# Designing an antibody Fv against a Cyanophyceae XRE family regulator

The target is an XRE family transcriptional regulator from Cyanophyceae: MIDSKPLSTQYINDVLSRQPLEPLEYCQRWVEIPPEERGYRKACIAALAEATALSPRTINDWGANFERRPDHVLHVLRMADMLNQIRKIVLPPDYPQK

The starting Fv, numbered sequentially along each chain, is: VH: EVQLVQSGAEVKKPGASVKVSCKASGYNFEAFAIYWVRQAPGQGLEWIGEIDPLDGETNFNEKFKSRATLTVDTSTSTAYLELSSLRSEDTAVYYCARLEFESYWGQGTLVTVSS VL: DIQMTQSPSSLSASVGDRVTITCKASQNVRRRLAWFQQKPGKAPKGLIRSANKLYSGVPSRFSGSGSGTDFTLTISSLQPEDFATYYCQQDRSAPVTFGQGTKVEIK

Predicted structure:
């Protein structure tokens, strides 16, 4: 099912200007587990590893809020964010996702 | 291909300990938790605990916490369950599993505890 | 601990039947509910996670529904390979707990 909520004007502007995207914000948008539930950090590490092609150990070393990440990662995460939005539009709602 | 391959069946006397291994392959071992679940003959499934191979963090069913030890060896991608002070009611098939996004189970290890 | 109670404990059904199994949690588990299938002498196999999401490779005749405390597994048209025991499982809070199982037998 395509999400019927419109994207905010600020989010659209950030995407169009290719603003960097912090790991925590990426996880808040794309990780389905709520932050307060069991397994949230593990799901975040898995999602970030998938998006960046980096090891889970490297991502875990970025700290509790992933604050020690390399700057180049922020652009990779913006591109992954854009790709995820495109997939929601292009793929059928029931298409298998990892 | 993801596989979890467990060590072979064990026969133990009451009071002994057992150590079951679970060798993972086909995926990044540190990315996913390993669950340990047992099933007594004719009974349902019982969670023993879980371990995160990334940092060794564990979470246990209180029933087993004083007797169970979960460890990993990341160099061999192997998880271990050690259960001490065995009793006859510990006779069961012991499984390791990776369950978070995809469901992969080891083949099970029968542990028989008898006098 | 959160207790998981399945109904029925067993049922007999024919190929082609619609089968419904229920699972009731003693406390709110939100959507942290999974369903597993187990055949004799085999390890369990995941069917459903997060109440209604199929594990990869699971046939679409399996579906799950519910949230909170009341959950349902449905097999829309039972196949010969579906005769097994089914377990629900919550993982919202430790200890992770399973239902007692529902055995689906051939009529």
């Amino acid at each position: 099912m395509i999400d019927s909520k419109p994207l905010s004007t600020q989010y659209i502007n950030d995407v169009l200007s290719r603003q960097p995207l912090e790991p925590l914000e990426y996880c808040q948008r794309w990780v389905e587990i709520p932050p307060e539930e069991r397994g949230y950090r593990k799901a975040c590490i898995a999602a970030l590893a998938e998006a960046t092609a980096l090891s889970p150990r490297t991502i875990n070393d970025w700290g509790a809020n992933f604050e020690r990440r390399p700057d180049h990662v922020l652009h990779v995460l913006r591109m992954a964010d854009m790709l995820n939005q495109i997939r929601k539009i292009v793929l059928p709602p029931d298409y298998p996702q990892k | 291909e993801v596989q979890l391959v467990q060590s072979g069946a064990e026969v133990k006397k009451p009071g002994a300990s057992v150590k079951v291994s679970c060798k993972a392959s086909g995926y990044n071992f540190e990315a996913f938790a390993i669950y340990w679940v047992r099933q007594a003959p004719g009974q349902g499934l019982e969670w023993i605990g879980e371990i995160d191979p990334l940092d060794g963090e564990t979470n246990f069913n209180e029933k087993f916490k004083s007797r169970a030890t979960l460890t990993v060896d990341t160099s061999t991608s192997t998880a271990y369950l050690e259960l001490s002070s065995l009793r006859s009611e510990d006779t069961a098939v012991y499984y390791c599993a990776r369950l978070e996004f995809e469901s992969y189970w080891g083949q099970g290890t029968l542990v028989t505890v008898s006098s | 601990d959160i207790q998981m109670t399945q109904s029925p404990s067993s049922l007999s059904a024919s190929v082609g039947d619609r089968v419904t199994i229920t699972c009731k949690a003693s406390q709110n588990v939100r959507r942290r509910l999974a369903w597993f299938q187990q055949k004799p002498g085999k390890a369990p196999k995941g069917l459903i996670r997060s109440a209604n999401k199929l594990y990869s490779g699971v046939p679409s005749r399996f579906s799950g529904s519910g949230s909170g405390t009341d959950f349902t597994l449905t097999i829309s048209s039972l196949q010969p390979e579906d005769f097994a025991t089914y377990y629900c499982q919550q993982d919202r809070s430790a200890p992770v707990t399973f239902g007692q199982g529902t055995k689906v037998e051939i009529k």

All structures and outcomes here are a model's predictions, plausible but untested by experiment.

## 1. VH Leu54→Thr

What happens when VH Leu54 in CDR-H2 becomes a smaller, polar threonine? The variant ranks lower than the starting design, which remains the reference. Leucine rests against target Pro56, Arg57 and Asn60, whereas the threonine variant cannot be placed reliably. Threonine probably lacks the reach to cover this patch.

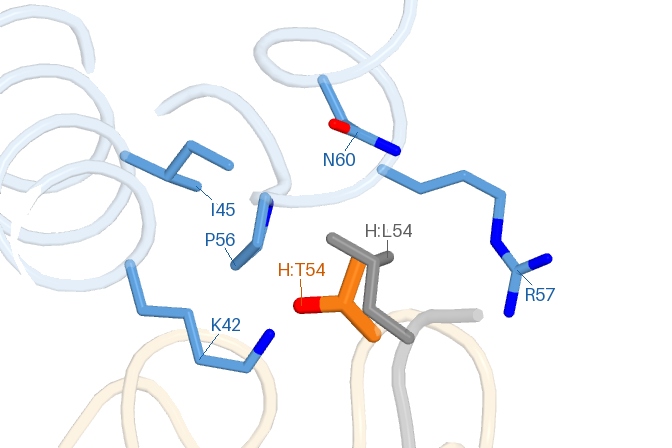
VH Leu54→Thr, with the old side chain gray, the new one orange, and target residues including Pro56, Arg57 and Asn60 blue. In every panel, a dashed line is a polar contact in that particular model; the description keeps to bonds found in a majority of the models.

## 2. VH Asp52→Tyr, VH Gly56→Asp and VL Tyr55→Phe

How do two CDR-H2 substitutions and one in CDR-L2 fare together? This variant ranks higher and becomes the reference. VH Tyr52 keeps the aspartate's packing against target Lys42, while the salt bridge passes to VH Glu57. VH Ala31 and Phe32 gain contact with target Ala46, and VH Glu30 loses its backbone hydrogen bond to target Lys42. Neither VH Asp56 nor VL Phe55 steadily touches the target, but this variant alone cannot assign credit.

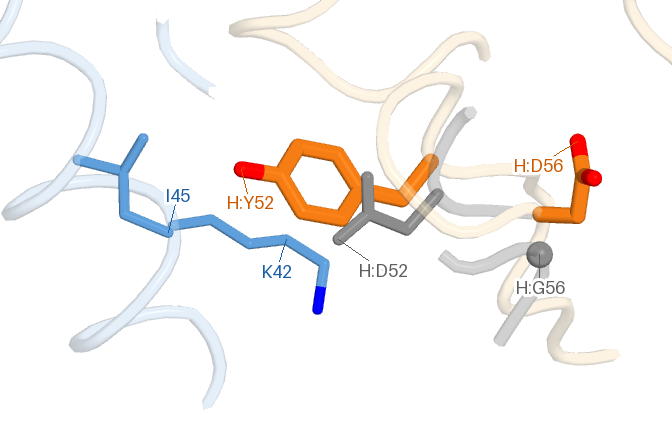
VH Asp52→Tyr and Gly56→Asp, with target Lys42 and Ile45.

## 3. VL Ser56→Gly

Does removing this CDR-L2 side chain matter? The ranking hardly moves, and the reference keeps serine. It only grazes target Pro96, so there seems little to lose. Glycine makes no lasting contact, and VL Arg30 stops packing against target Glu37.

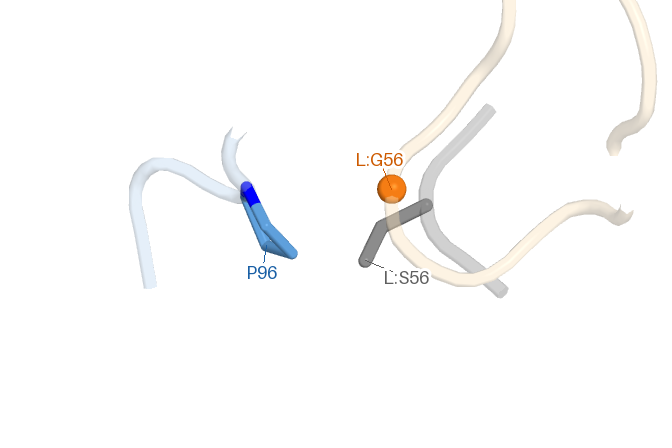
VL Ser56→Gly, with target Pro96.

## 4. VH Phe101→Tyr

What does adding a hydroxyl to this CDR-H3 ring do? The variant ranks about level and is not kept. Phenylalanine lies against target Glu32 and Ala43, while tyrosine retains only the Glu32 contact, apparently at little cost.

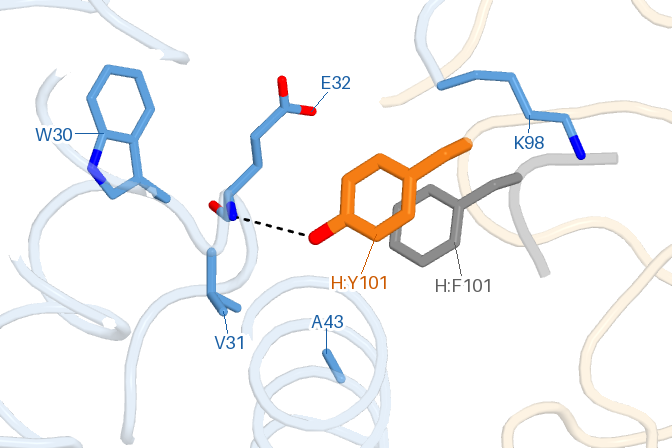
VH Phe101→Tyr, with target residues including Glu32 and Ala43.

## 5. VH Tyr52→Asp

What if VH position 52 returns to aspartate while its two companion substitutions stay? The design ranks far lower, so tyrosine remains. The ring's packing against target Lys42 gives way to an uncertain binding arrangement. Tyrosine therefore matters in this background, perhaps partly because aspartate would now crowd its charge against the added VH Asp56.

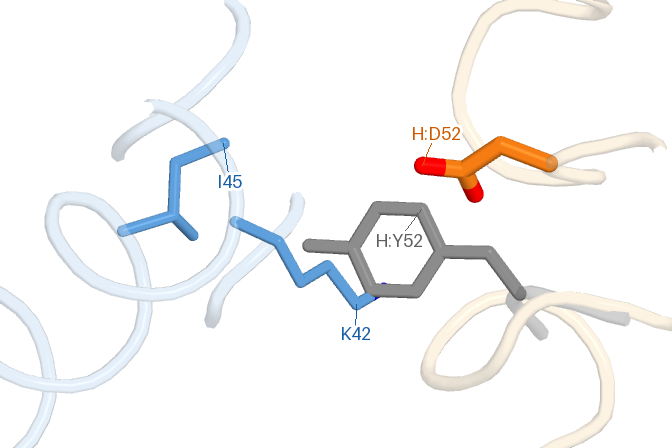
VH Tyr52→Asp, with target Lys42 and Ile45.

## 6. VH Glu50→Ile

How does a hydrophobic residue compare with this CDR-H2 acid? It ranks far lower and is dropped. Glutamate forms a salt bridge with target Arg38, and with isoleucine the model finds no convincing complex. Leaving the arginine without this charged partner is a likely cause.

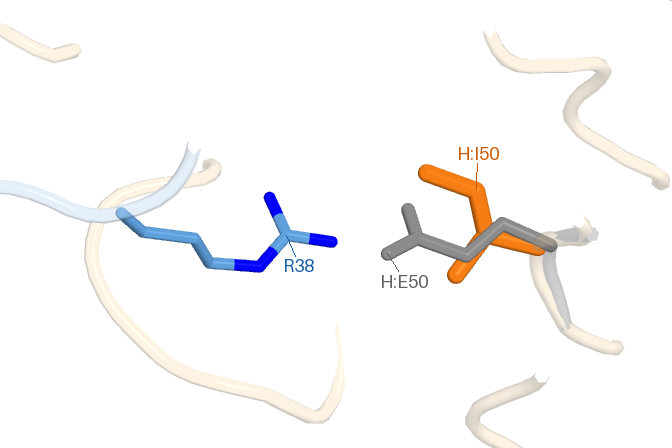
VH Glu50→Ile, overlaid on the reference pose, with target Arg38.

## 7. VH Ala33→Asp

What comes of placing an acid at this CDR-H1 position? The variant ranks higher and takes over as the reference. Alanine has no steady contact, but aspartate lies against target Lys42 and forms a salt bridge with it. That pairing plausibly outweighs the loss of packing between VL Arg32 and target Glu37.

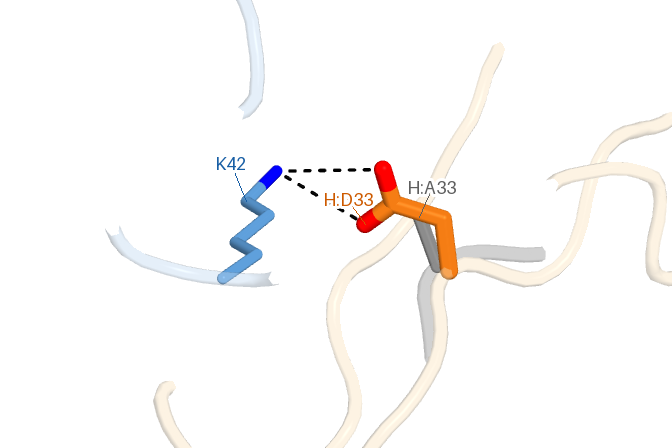
VH Ala33→Asp, with target Lys42.

## 8. VH Phe101→Tyr

How does this tyrosine fare with VH Asp33 in place? Again the rank is essentially unchanged, and phenylalanine stays. Its ring here meets target Glu32, Ile33 and Ala43, whereas tyrosine merely brushes Glu32. The contacts do not explain why that loss costs so little.

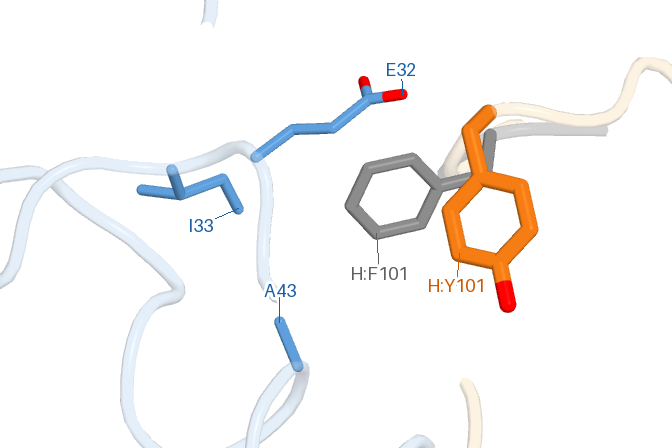
VH Phe101→Tyr, with target Glu32, Ile33 and Ala43.

## 9. VH Glu30→Gln, VH Ala31→Tyr and VL Lys53→Leu

What follows from removing two charges and enlarging a CDR-H1 alanine? The combination ranks far lower and is set aside. In the reference, VH Glu30 pairs with target Arg57, VL Lys53 pairs with target Glu32, and VH Ala31 nestles against target Ala46 and Pro56. The variant has no dependable placement. Lost salt bridges, crowding by tyrosine, or both could be responsible.

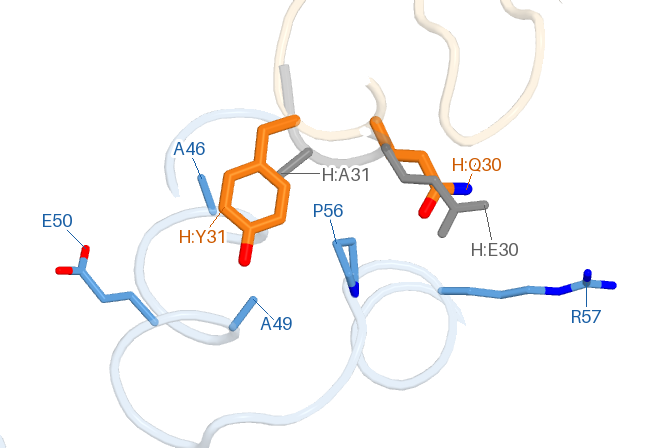
VH Glu30→Gln and Ala31→Tyr, with target residues including Ala46, Pro56 and Arg57.

## 10. VH Glu30→Tyr

And if VH Glu30 alone changes, this time to tyrosine? This ranks far lower too, so glutamate stays. Tyrosine still touches target Pro56, but replaces the salt bridge to target Arg57 with packing and a hydrogen bond. VH Ala31 also loses contact with that proline, and VH Leu54 loses its backbone hydrogen bond to the arginine. A bulky neutral ring seems a poor replacement for the charge.

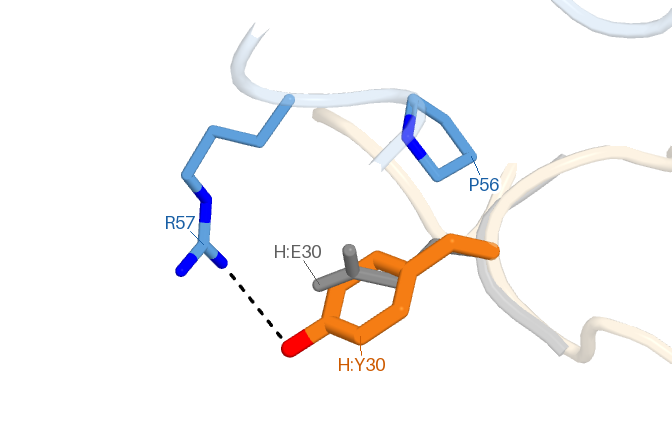
VH Glu30→Tyr, with target Pro56 and Arg57.

## 11. VH Glu50→Gln, VL Arg30→Lys and VL Arg49→Asn

Where do two neutral amides and an exchange of bases leave the design? It ranks lower, and none is carried forward. VH Gln50 only skims target Arg38, where glutamate makes a salt bridge. VL Lys30 keeps the bridge to target Glu37 but not the packing. Target Glu32 loses both its bridge to VL position 49 and its contact with VH Phe101. The missing charge pairs may explain the decline, though their effects cannot be separated.

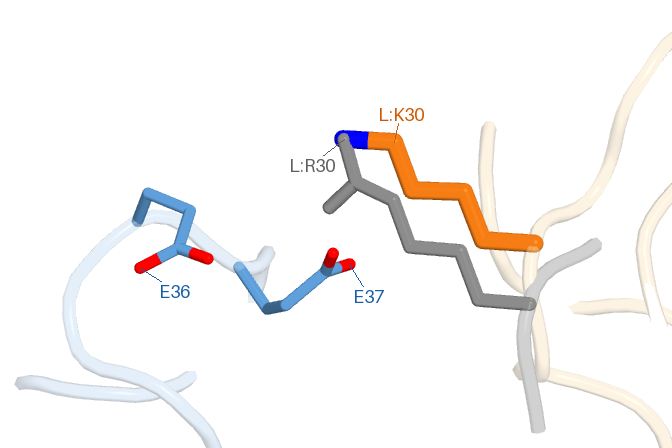
VL Arg30→Lys, with target Glu36 and Glu37.

## 12. VL Arg49→Tyr

What does tyrosine do at this framework position? It ranks alongside the reference, which keeps arginine. The salt bridge to target Glu32 becomes a hydrogen bond with packing, and VL Arg32 regains its packing against target Glu37. These contacts appear to compensate for the lost charge.

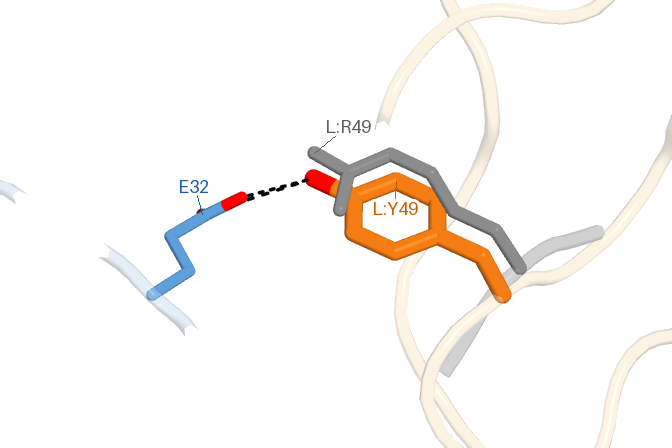
VL Arg49→Tyr, with target Glu32.

## 13. VH Ala31→Ser, VH Asp33→Trp and VH Tyr35→Gln

How does CDR-H1 respond to three substitutions at once? The variant ranks far lower and is discarded. Beforehand, VH Ala31 touches target Ala46 and Pro56, VH Asp33 pairs with target Lys42, and VH Tyr35 just reaches target Arg38. Afterward, the Fv's position is uncertain. Trading the small acid for tryptophan is a plausible cause, but it is not tested alone.

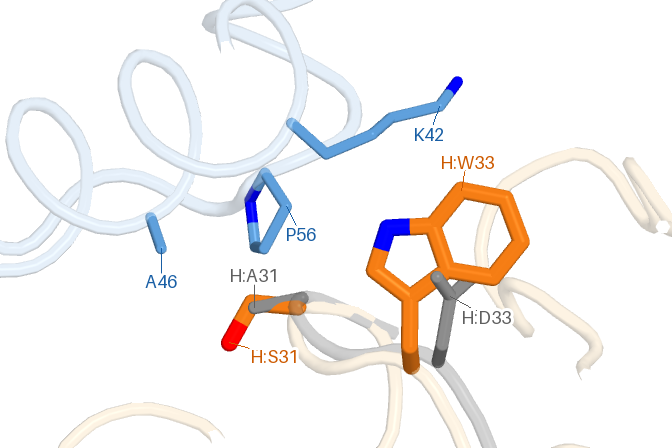
VH Ala31→Ser and Asp33→Trp, with target Lys42, Ala46 and Pro56.

## 14. VH Ala31→Val, VH Phe32→Leu and VL Arg32→His

What about reshaping two nonpolar CDR-H1 residues and putting histidine in CDR-L1? The result ranks far lower, leaving the reference in place. Both original VH residues contact target Ala46. VL Arg32 forms a salt bridge with target Glu37 and hydrogen-bonds to the backbone of target Arg38, despite the arginines' like charges. No trustworthy complex emerges for the variant, which could reflect a poorer nonpolar fit or the shorter, mostly neutral histidine.

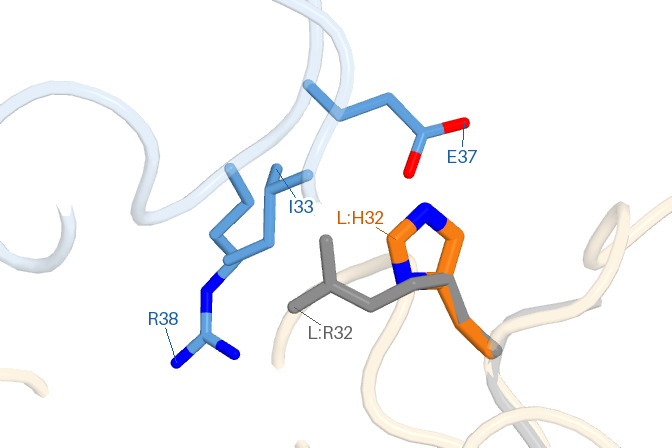
VL Arg32→His, overlaid on the reference pose, with target Ile33, Glu37 and Arg38.

## 15. VH Glu100→Leu

What happens when this CDR-H3 acid becomes leucine? The variant ranks far higher and becomes the reference. Glutamate has no steady partner on the target, whereas leucine settles against target Ala43. VH Phe101 leaves target Glu32 and Ile33 for Ala46 and Ala47, and VL Arg32 packs against target Glu37 again. The two CDR-H3 residues now cover an alanine-rich helix face, which probably suits hydrocarbon better than an unpaired charge.

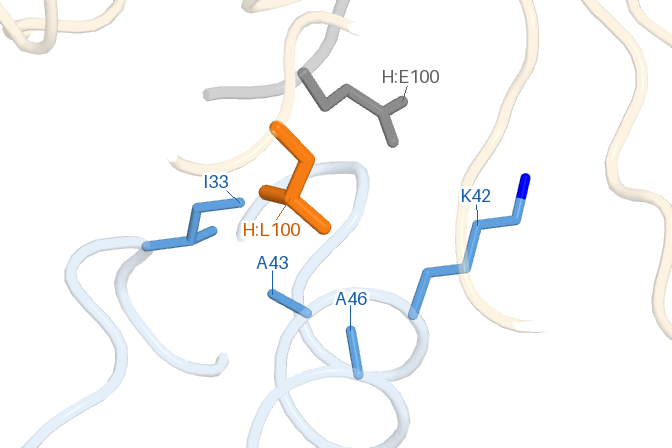
VH Glu100→Leu, with target Ile33, Lys42, Ala43 and Ala46.

## The resulting design and what the target favors

The best design is variant 15, which ranks far higher than the start and has a confidently predicted interface. It carries VH Ala33→Asp, Asp52→Tyr, Gly56→Asp and Glu100→Leu, plus VL Tyr55→Phe.

Its sequence is: VH: EVQLVQSGAEVKKPGASVKVSCKASGYNFEAFDIYWVRQAPGQGLEWIGEIYPLDDETNFNEKFKSRATLTVDTSTSTAYLELSSLRSEDTAVYYCARLLFESYWGQGTLVTVSS VL: DIQMTQSPSSLSASVGDRVTITCKASQNVRRRLAWFQQKPGKAPKGLIRSANKLFSGVPSRFSGSGSGTDFTLTISSLQPEDFATYYCQQDRSAPVTFGQGTKVEIK

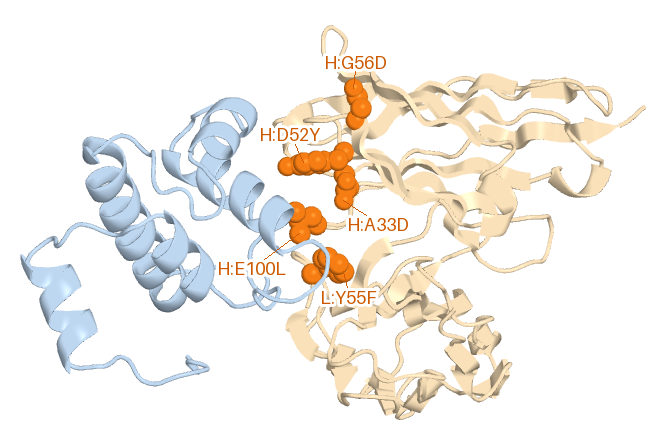
The final complex, with the target pale blue, the binder pale orange, and side chains that differ from the start as orange spheres.

The predictions favor acids facing the target's basic residues: VH Glu30 for Arg57, VH Glu50 for Arg38, and VH Asp33 and Glu57 for Lys42. In return, VL Arg30 and Arg32 pair with target Glu37, while either arginine or tyrosine at VL position 49 serves target Glu32.

They also favor nonpolar cover for target Ala43, Ala46 and Ala47, supplied by VH Ala31, Phe32, Leu100 and Phe101. VH Tyr52 adds a ring against target Lys42, and VH Leu54 spans target Pro56, Arg57 and Asn60.

The changes to avoid, on these predictions, are removing the paired acids, putting a short polar residue at VH position 54, and restoring an acid at VH position 52 or 100. Keeping VH Ala31 small also looks prudent, although it changes only in combinations. Charge is favored where it meets an opposite charge, and hydrophobic side chains where the helix offers alanines.